Designing a minibinder against TnpV

The surface of TnpV that this binder covers is built from helices. It is a long hydrophobic strip with charged and polar side chains along its edges, and a helical minibinder of 94 residues lies against it.

The target sequence: MIKVIDVQGNYLHDTYERRAKGLVKKGRASYINECTICMGSASGKEPYMEQMTKEEMLKEIELMLKNQDYFKMALDTIEKIPTDMDKELVEQRITAVMNIVKEKETTNQKLIDLWTQMYQA

The starting binder: NGGDDEEESLKRIRKILKIAKETYAEYKAEGKSPAEFFDELREELEELLEEDDNDETRDMIDLTERLKNVYKIFERYEIPFPEVMFHRLVFPPQ

Computed backbone of the complex, before any changes:
Amino acid sequence: MIKVIDVQGNYLHDTYERRAKGLVKKGRASYINECTICMGSASGKEPYMEQMTKEEMLKEIELMLKNQDYFKMALDTIEKIPTDMDKELVEQRITAVMNIVKEKETTNQKLIDLWTQMYQA
Amino acid sequence: NGGDDEEESLKRIRKILKIAKETYAEYKAEGKSPAEFFDELREELEELLEEDDNDETRDMIDLTERLKNVYKIFERYEIPFPEVMFHRLVFPPQ
């Protein structure tokens, strides 16, 4: 038997191993150990999209907007490039830093899009 | 009143974002330079800071000035200034 819990850790019920595997395979639950699955904790696998409350989503987006540490570190790196460094090396370093920033901002933009849809609705 | 401070911080962030989005729309419509955009945004944020002195507005002003200085580095090396540099100021861009 596999124990089933919710995202708050509350016990829901037990289920058979086959059903637990099916729920995880379909993205409706995730194993937290060999004998326990958590409903609704899936990492956003397709086709199952995780559902947070509107308030939780708004808080996450607003905290992300306050958190600029990775972006400020990228700016520090660019500002500290030696003025006598070869132009090609400067361009390579800026490109590498900006690729990291772009990856992080893609994730942030997805969160902003969710907030915009939920808040304006 | 610890709980009220967090809610007030979020309200200030929303106001800052509104100003940034409006300034960005004018920048795109008028074809201004990134340096002109950063100067205009800083001026708007400084006016906001005079009405309500807070850390969120100060942090955004600092970020805006740093971005202007970084833009000058991109310009010096003739590196195209990527759009992602604006995203932290103007979420979402439209």

The binder's third and fourth helices cover the middle of the strip, around target Phe71, Leu75 and Met98, while its first helix and its tail lie near target Leu65. All structures and binding effects here are computed estimates that would need testing by experiment. Each mutant is compared with its parent, the best design so far, and every swap is in the binder.

What happens if we swap Leu17 to Ile, Leu67 to Phe, Tyr77 to Glu and Arg88 to Lys? Leu17 has no steady target contact, Leu67 rests on target Phe71 and Leu75, and Tyr77 touches target Val90. Arg88, in the fourth helix, hydrogen-bonds to the target backbone at Leu65 and Asn67, lies against Gln68, Tyr70 and Phe71, and forms a salt bridge with Glu105.

Result: The mutant ranks worse and is set aside. It has no reliable modelled pose. Lysine may fail to reproduce arginine's hydrogen bonds, but any of the swaps could be responsible.

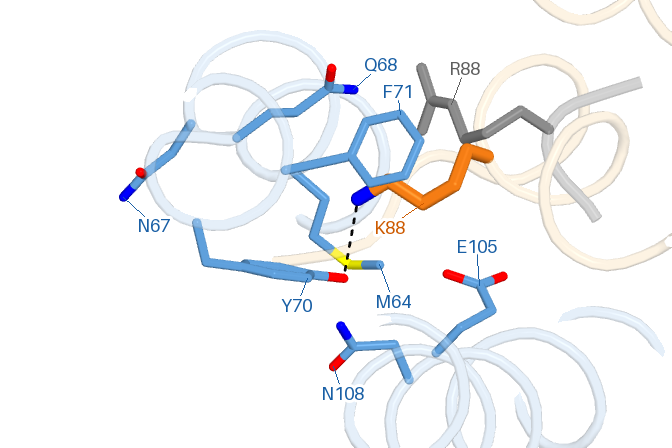
Arg88 to Lys, with the old side chain gray, the new one orange, and target residues including Asn67, Phe71 and Glu105 blue. Each close-up shows one of several predicted models, with close polar atoms joined by dashes; the text counts only contacts that most of the models share.

How about Arg14 to Tyr with Val84 to Glu? Arg14, in the first helix, makes no lasting contact, while Val84, in the fourth, sits against target Val101, Lys102 and Glu105.

Result: The pair is predicted to impair binding, so the parent stays. The binder's placement is uncertain, though a carboxylate near target Val101 and Glu105 could plausibly lose hydration and meet repulsion.

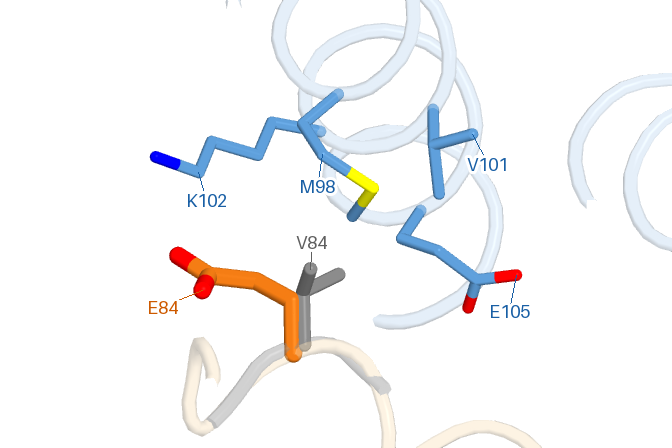
Val84 to Glu, laid onto the parent's pose beside target Val101, Lys102 and Glu105.

What if Val84 goes to Leu instead, on its own, facing that same patch?

Result: The ranking is about the same, and we keep valine. Leucine touches target Met98 and Lys102. Elsewhere, binder Pro82 loses target Met98 and binder Leu10 gains target Lys59, which looks like an even trade.

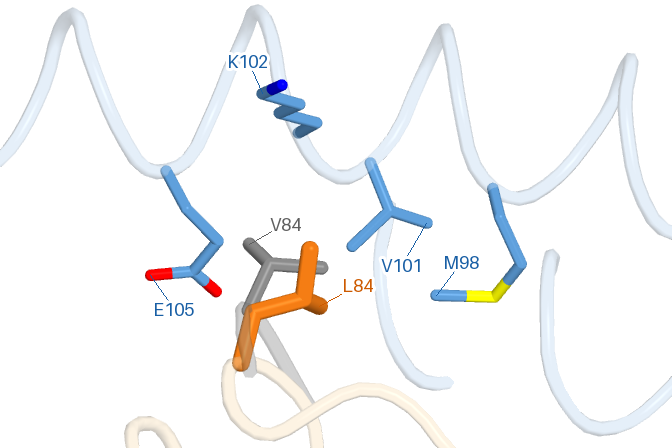
Val84 to Leu, with target Met98, Val101, Lys102 and Glu105.

What do you expect from Leu67 to Ile, Ile73 to His, Arg88 to Trp and Phe91 to Trp? Leu67 and Ile73 cover target Phe71, Leu75 and Ile78, Arg88 pairs with target Glu105, and Phe91, in the tail, touches target Leu65 and Ile112.

Result: By the model, this mutant is less likely to bind, and it is dropped. No dependable pose emerges. Losing the salt bridge and adding bulky rings are both plausible costs, but we cannot separate them.

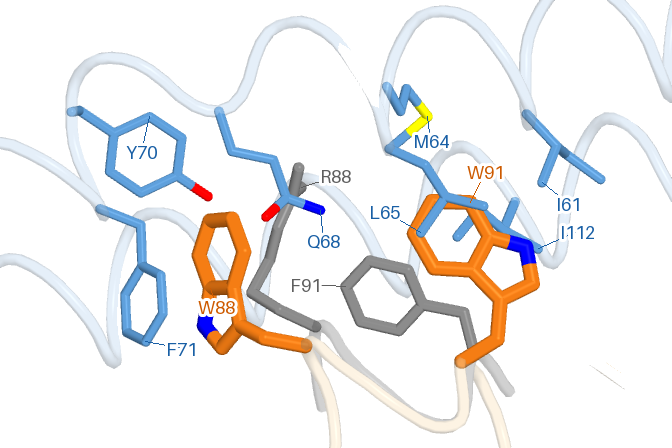
Arg88 to Trp and Phe91 to Trp, near target Leu65, Phe71 and Ile112.

Does swapping Met85 to Leu matter? This fourth-helix methionine lies against target Phe71 and Met98.

Result: Predicted binding hardly changes, and methionine stays. Leucine reaches the same partners, suggesting that a similarly sized hydrophobic group suffices. Binder Val70 loses target Glu79 and binder Arg88 loses its bond to target Asn67, with no evident penalty.

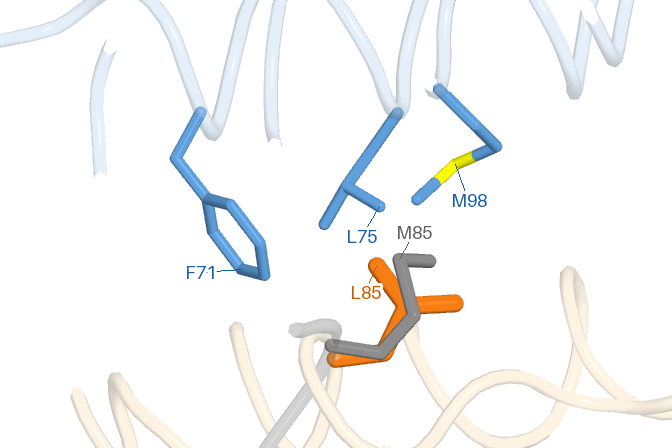
Met85 to Leu, with target Phe71, Leu75 and Met98.

Where do Lys21 to Arg, Asp59 to Ser, Arg66 to Lys and Pro92 to Thr take us? Lys21 and Asp59 have no steady partners. Arg66, in the third helix, bonds to the backbone of target Lys72, touches Leu75 and pairs with Glu79. Pro92 rests on target Ile112.

Result: The combination is computed to be favorable and becomes the parent. Ser59 hydrogen-bonds to target Lys72, Lys66 forms salt bridges with target Asp76 and Glu79, and Arg21 and Thr92 only graze the target. Binder Asn69 also gains a hydrogen bond to target Glu79, while Arg88 loses some contacts. Better polar matching along this edge may explain the gain, though no swap is isolated.

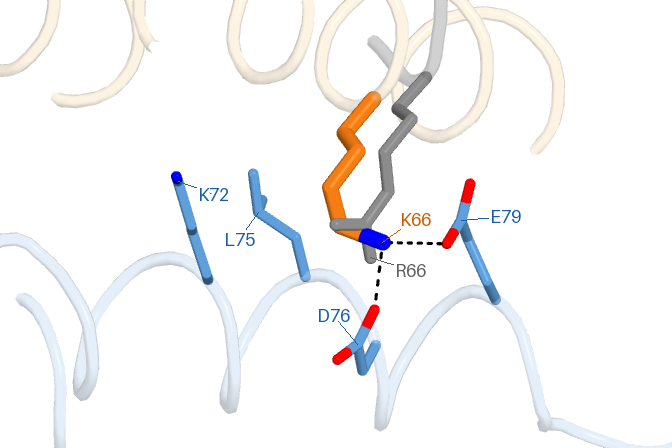
Arg66 to Lys, with target Lys72, Leu75, Asp76 and Glu79.

What follows from Asp4 to Gly and Arg88 to Glu? Asp4 has no regular target contact. In this parent, Arg88 hydrogen-bonds to target Tyr70 and lies against it and Phe71.

Result: The mutant is predicted to bind worse and is not kept. Glu88 bonds to target Gln68 and Tyr70 but sits close to Glu105, so repulsion between like charges is a likely cause. Gly4 still has no partner, and binder Pro93 loses target Thr116.

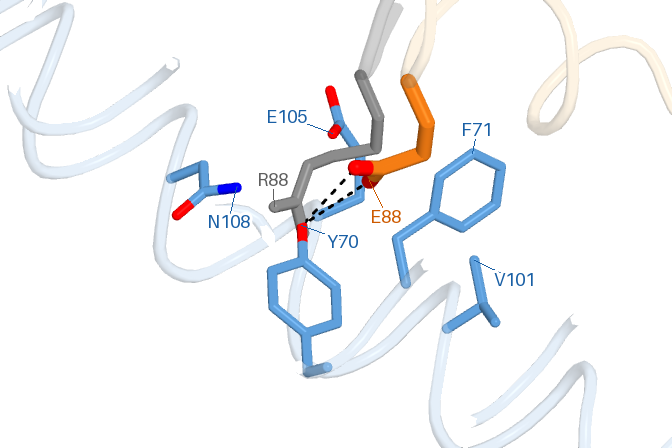
Arg88 to Glu, near target Tyr70, Phe71 and Glu105.

What does Leu67 to Tyr do alone? The leucine projects from the third helix onto target Phe71 and Leu75.

Result: It ranks far worse, so leucine remains. The binder can no longer be placed with confidence. Probably this hydrophobic spot has neither room for the ring nor a partner for its hydroxyl.

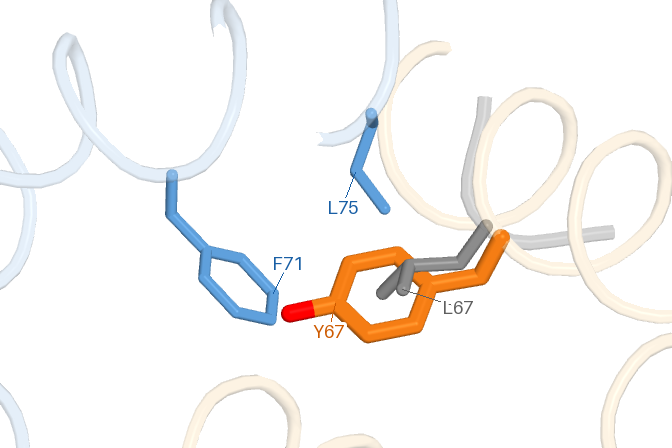
Leu67 to Tyr, with target Phe71 and Leu75.

Suppose we swap Ser59 back to Asp, and Phe91 to Leu? Ser59 bonds to target Lys72, and Phe91 now covers target Ile61, Met64, Leu65 and Ile112.

Result: The pair is computed to be roughly neutral, and the parent stands. Asp59 loses the bond, while Leu91 retains target Leu65 and Ile112. Unless the swaps offset each other, neither the serine's bond nor the aromatic ring seems essential.

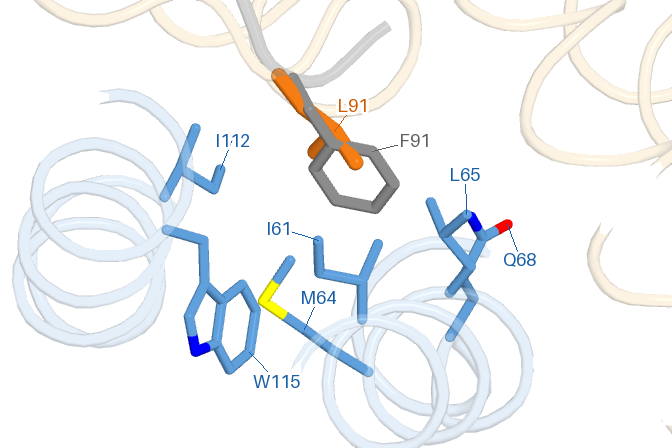
Phe91 to Leu, near target Ile61, Met64, Leu65 and Ile112.

How would you judge Lys66 to Glu, Tyr77 to Phe, Met85 to Val and Pro93 to Val? On the target side, Asp76 and Glu79 pair with the lysine, Lys87 and Val90 meet the tyrosine, Phe71, Leu75 and Met98 surround the methionine, and Thr116 touches the proline.

Result: These swaps are predicted to impair binding severely, and none is kept. Without a trustworthy pose we can only infer why: Glu66 would face acidic residues, and Val85 may be too short to fill its space.

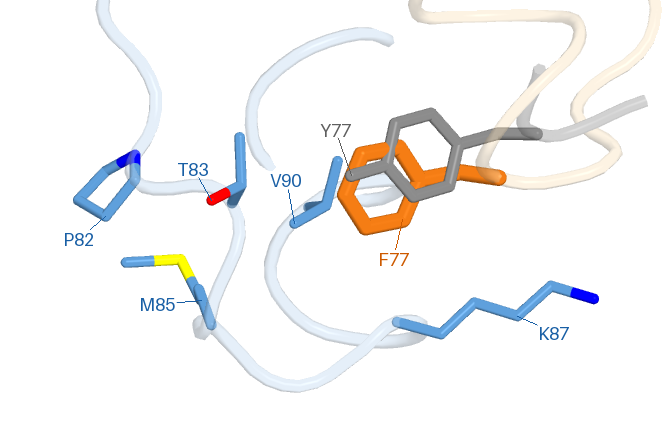
Tyr77 to Phe, near target Thr83, Lys87 and Val90.

What about Arg14 to Gln and Met85 to Gln? Arg14 here touches target Leu58, and Met85 sits among target Phe71, Leu75 and Met98.

Result: The model makes this mutant far less likely to bind, and we discard it. Its pose is unresolved. Since leucine is tolerated at position 85, burying a polar amide is a reasonable suspect, although losing Arg14 may contribute.

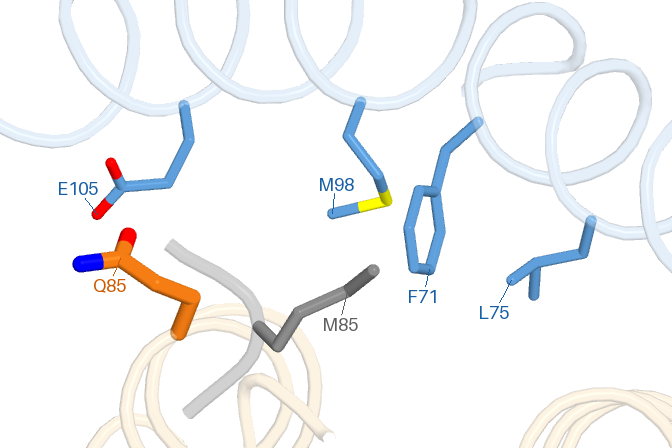
Met85 to Gln, with target Phe71, Leu75, Met98 and Glu105.

How does the binder fare with Arg21 to Lys, Leu63 to Gln, Asn69 to Ala and Val70 to Ala? Arg21 just brushes target Trp115 and Gln120. Along the third helix, Leu63 meets target Phe71, Asn69 bonds to target Glu79, and Val70 contacts target Leu75 and Ile78.

Result: The set is computed to be strongly unfavorable, leaving the parent in place. No convincing bound arrangement appears. Thinning the helix's hydrophobic face while removing a hydrogen bond could account for that.

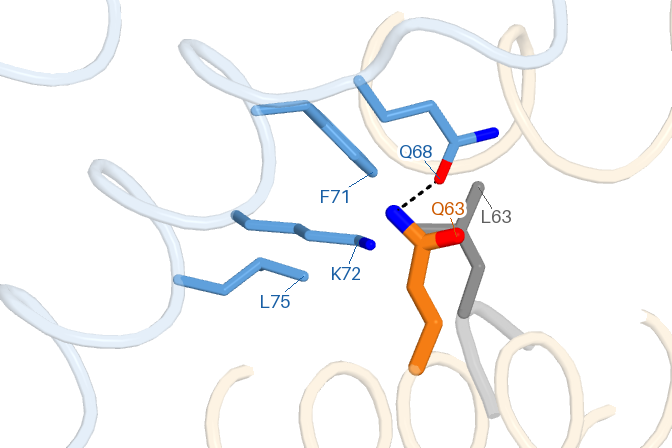
Leu63 to Gln, with target Gln68, Phe71, Lys72 and Leu75.

What comes of Ile79 to Arg with Thr92 to Leu? Ile79, in the loop after the third helix, leans on target Glu91, and Thr92 scarcely reaches target Ile112.

Result: This mutant is predicted to bind better and takes over as parent. Arg79 hydrogen-bonds to target Thr95 and the backbone of Glu91 while lying against Ile94. The backbone of Leu92 bonds to target Gln109. Arginine's long stem and polar tip seem suited to this mixed surface, but either swap may supply the gain.

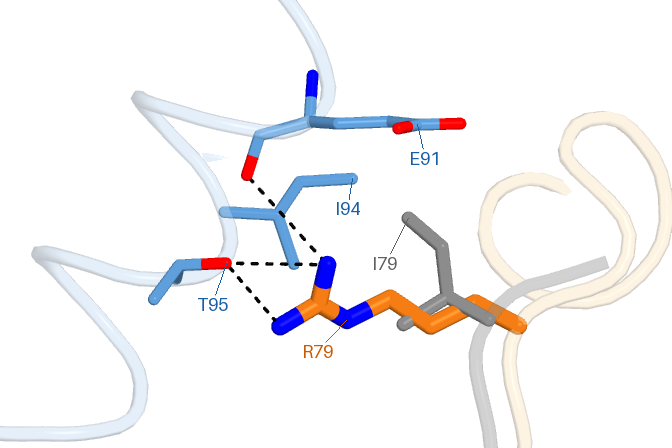
Ile79 to Arg, with target Glu91, Ile94 and Thr95.

And if we swap Lys66 to Arg, Ile73 to Arg, Tyr77 to Glu and Arg88 to His? Lys66 touches target Leu75 and bridges Asp76 and Glu79. Ile73 meets target Ile78 and Glu79, and Tyr77 meets target Lys87 and Val90. Arg88 engages target Asn67, Gln68, Phe71 and Glu105.

Result: The mutant ranks far worse and goes no further. It lacks a credible pose. Arginine occupies position 66 in the starting design, so suspicion falls more on the new charges at 73 and 77 and the loss of Arg88.

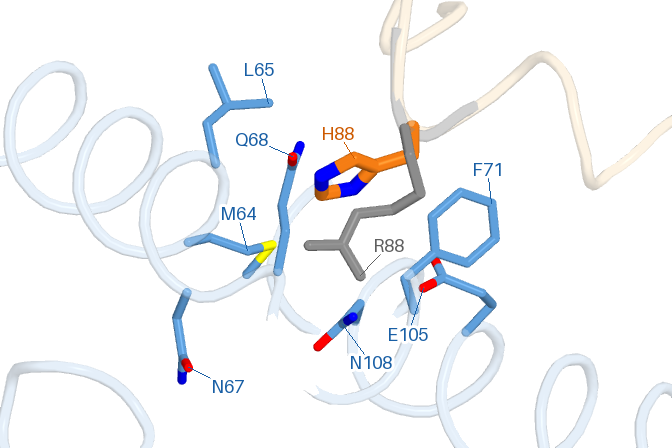
Arg88 to His, laid onto the parent's pose near target Asn67, Gln68, Phe71 and Glu105.

What does Phe91 to Leu do by itself? In this parent the ring contacts target Met64, Leu65 and Ile112.

Result: The mutant is about as likely to bind, by the model, and phenylalanine is retained. Leucine holds on to target Met64 and Ile112, with small contact shifts elsewhere. Hydrophobic character apparently matters more here than the ring.

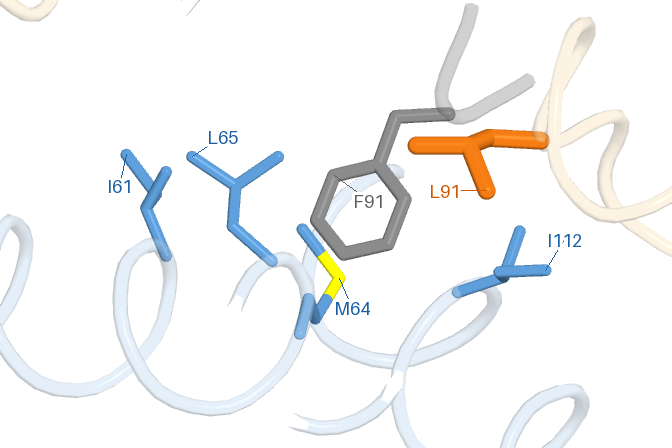
Phe91 to Leu, with target Ile61, Met64, Leu65 and Ile112.

What would you predict for Ile13 to Phe? This first-helix isoleucine currently touches target Glu62.

Result: The swap is predicted to improve binding greatly, and we keep it. Phe13 lies against target Glu62, Lys66 and Trp115. Binder Leu63 and Arg88 gain contacts with target Gln68, binder Arg79 trades its backbone bond to target Glu91 for a salt bridge, and binder Ile73 loses target Glu79. The larger ring probably fills space toward the tryptophan and helps seat the helix.

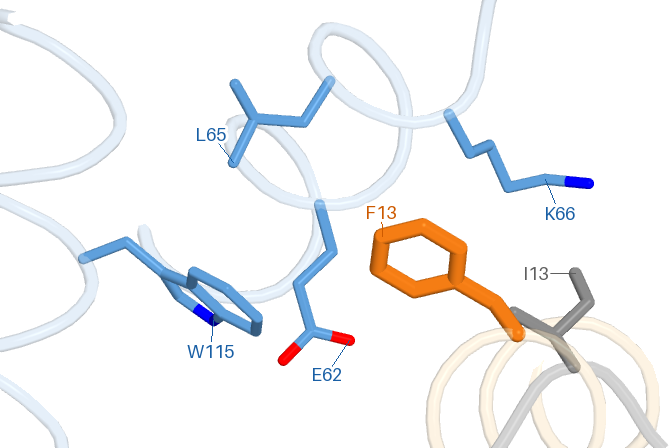
Ile13 to Phe, with target Glu62, Leu65, Lys66 and Trp115.

This last mutant is the best overall. It ranks far better than the start, and its interface is predicted with confidence. It carries Ile13 to Phe, Lys21 to Arg, Asp59 to Ser, Arg66 to Lys, Ile79 to Arg and Pro92 to Leu.

Its sequence: NGGDDEEESLKRFRKILKIARETYAEYKAEGKSPAEFFDELREELEELLEEDDNDETRSMIDLTEKLKNVYKIFERYERPFPEVMFHRLVFLPQ

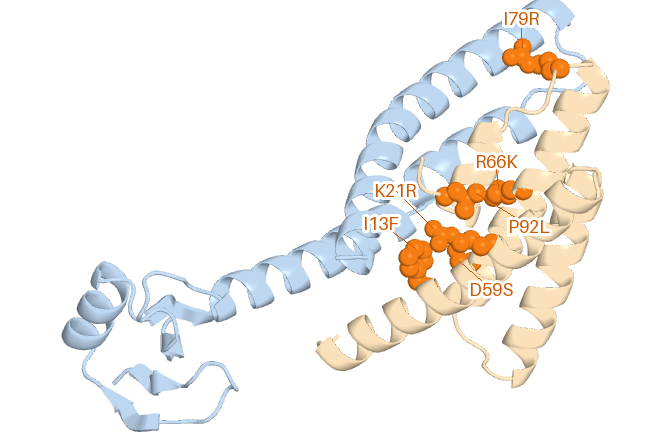
The final complex, with the target pale blue, the binder pale orange, and side chains that differ from the start as orange spheres.

So what does TnpV want from a binder? The predictions favor a hydrophobic center, with binder Leu63, Leu67, Val70, Ile73, Phe74 and Met85 covering target Phe71, Leu75, Ile78 and Met98. They also favor phenylalanine at binder position 13, reaching target Trp115, the only gain traced to a single swap. Leucine is an acceptable alternative at binder positions 84, 85 and 91.

Around that center, the predictions favor positive side chains facing acids: binder Lys66 by target Asp76 and Glu79, binder Arg79 by target Glu91, and binder Arg88 by target Glu105. They argue clearly against tyrosine at binder position 67. With less certainty, because the swaps come in groups, they argue against replacing Arg88, placing acids at 66, 77 or 84, and making the central hydrophobic side chains much smaller or polar.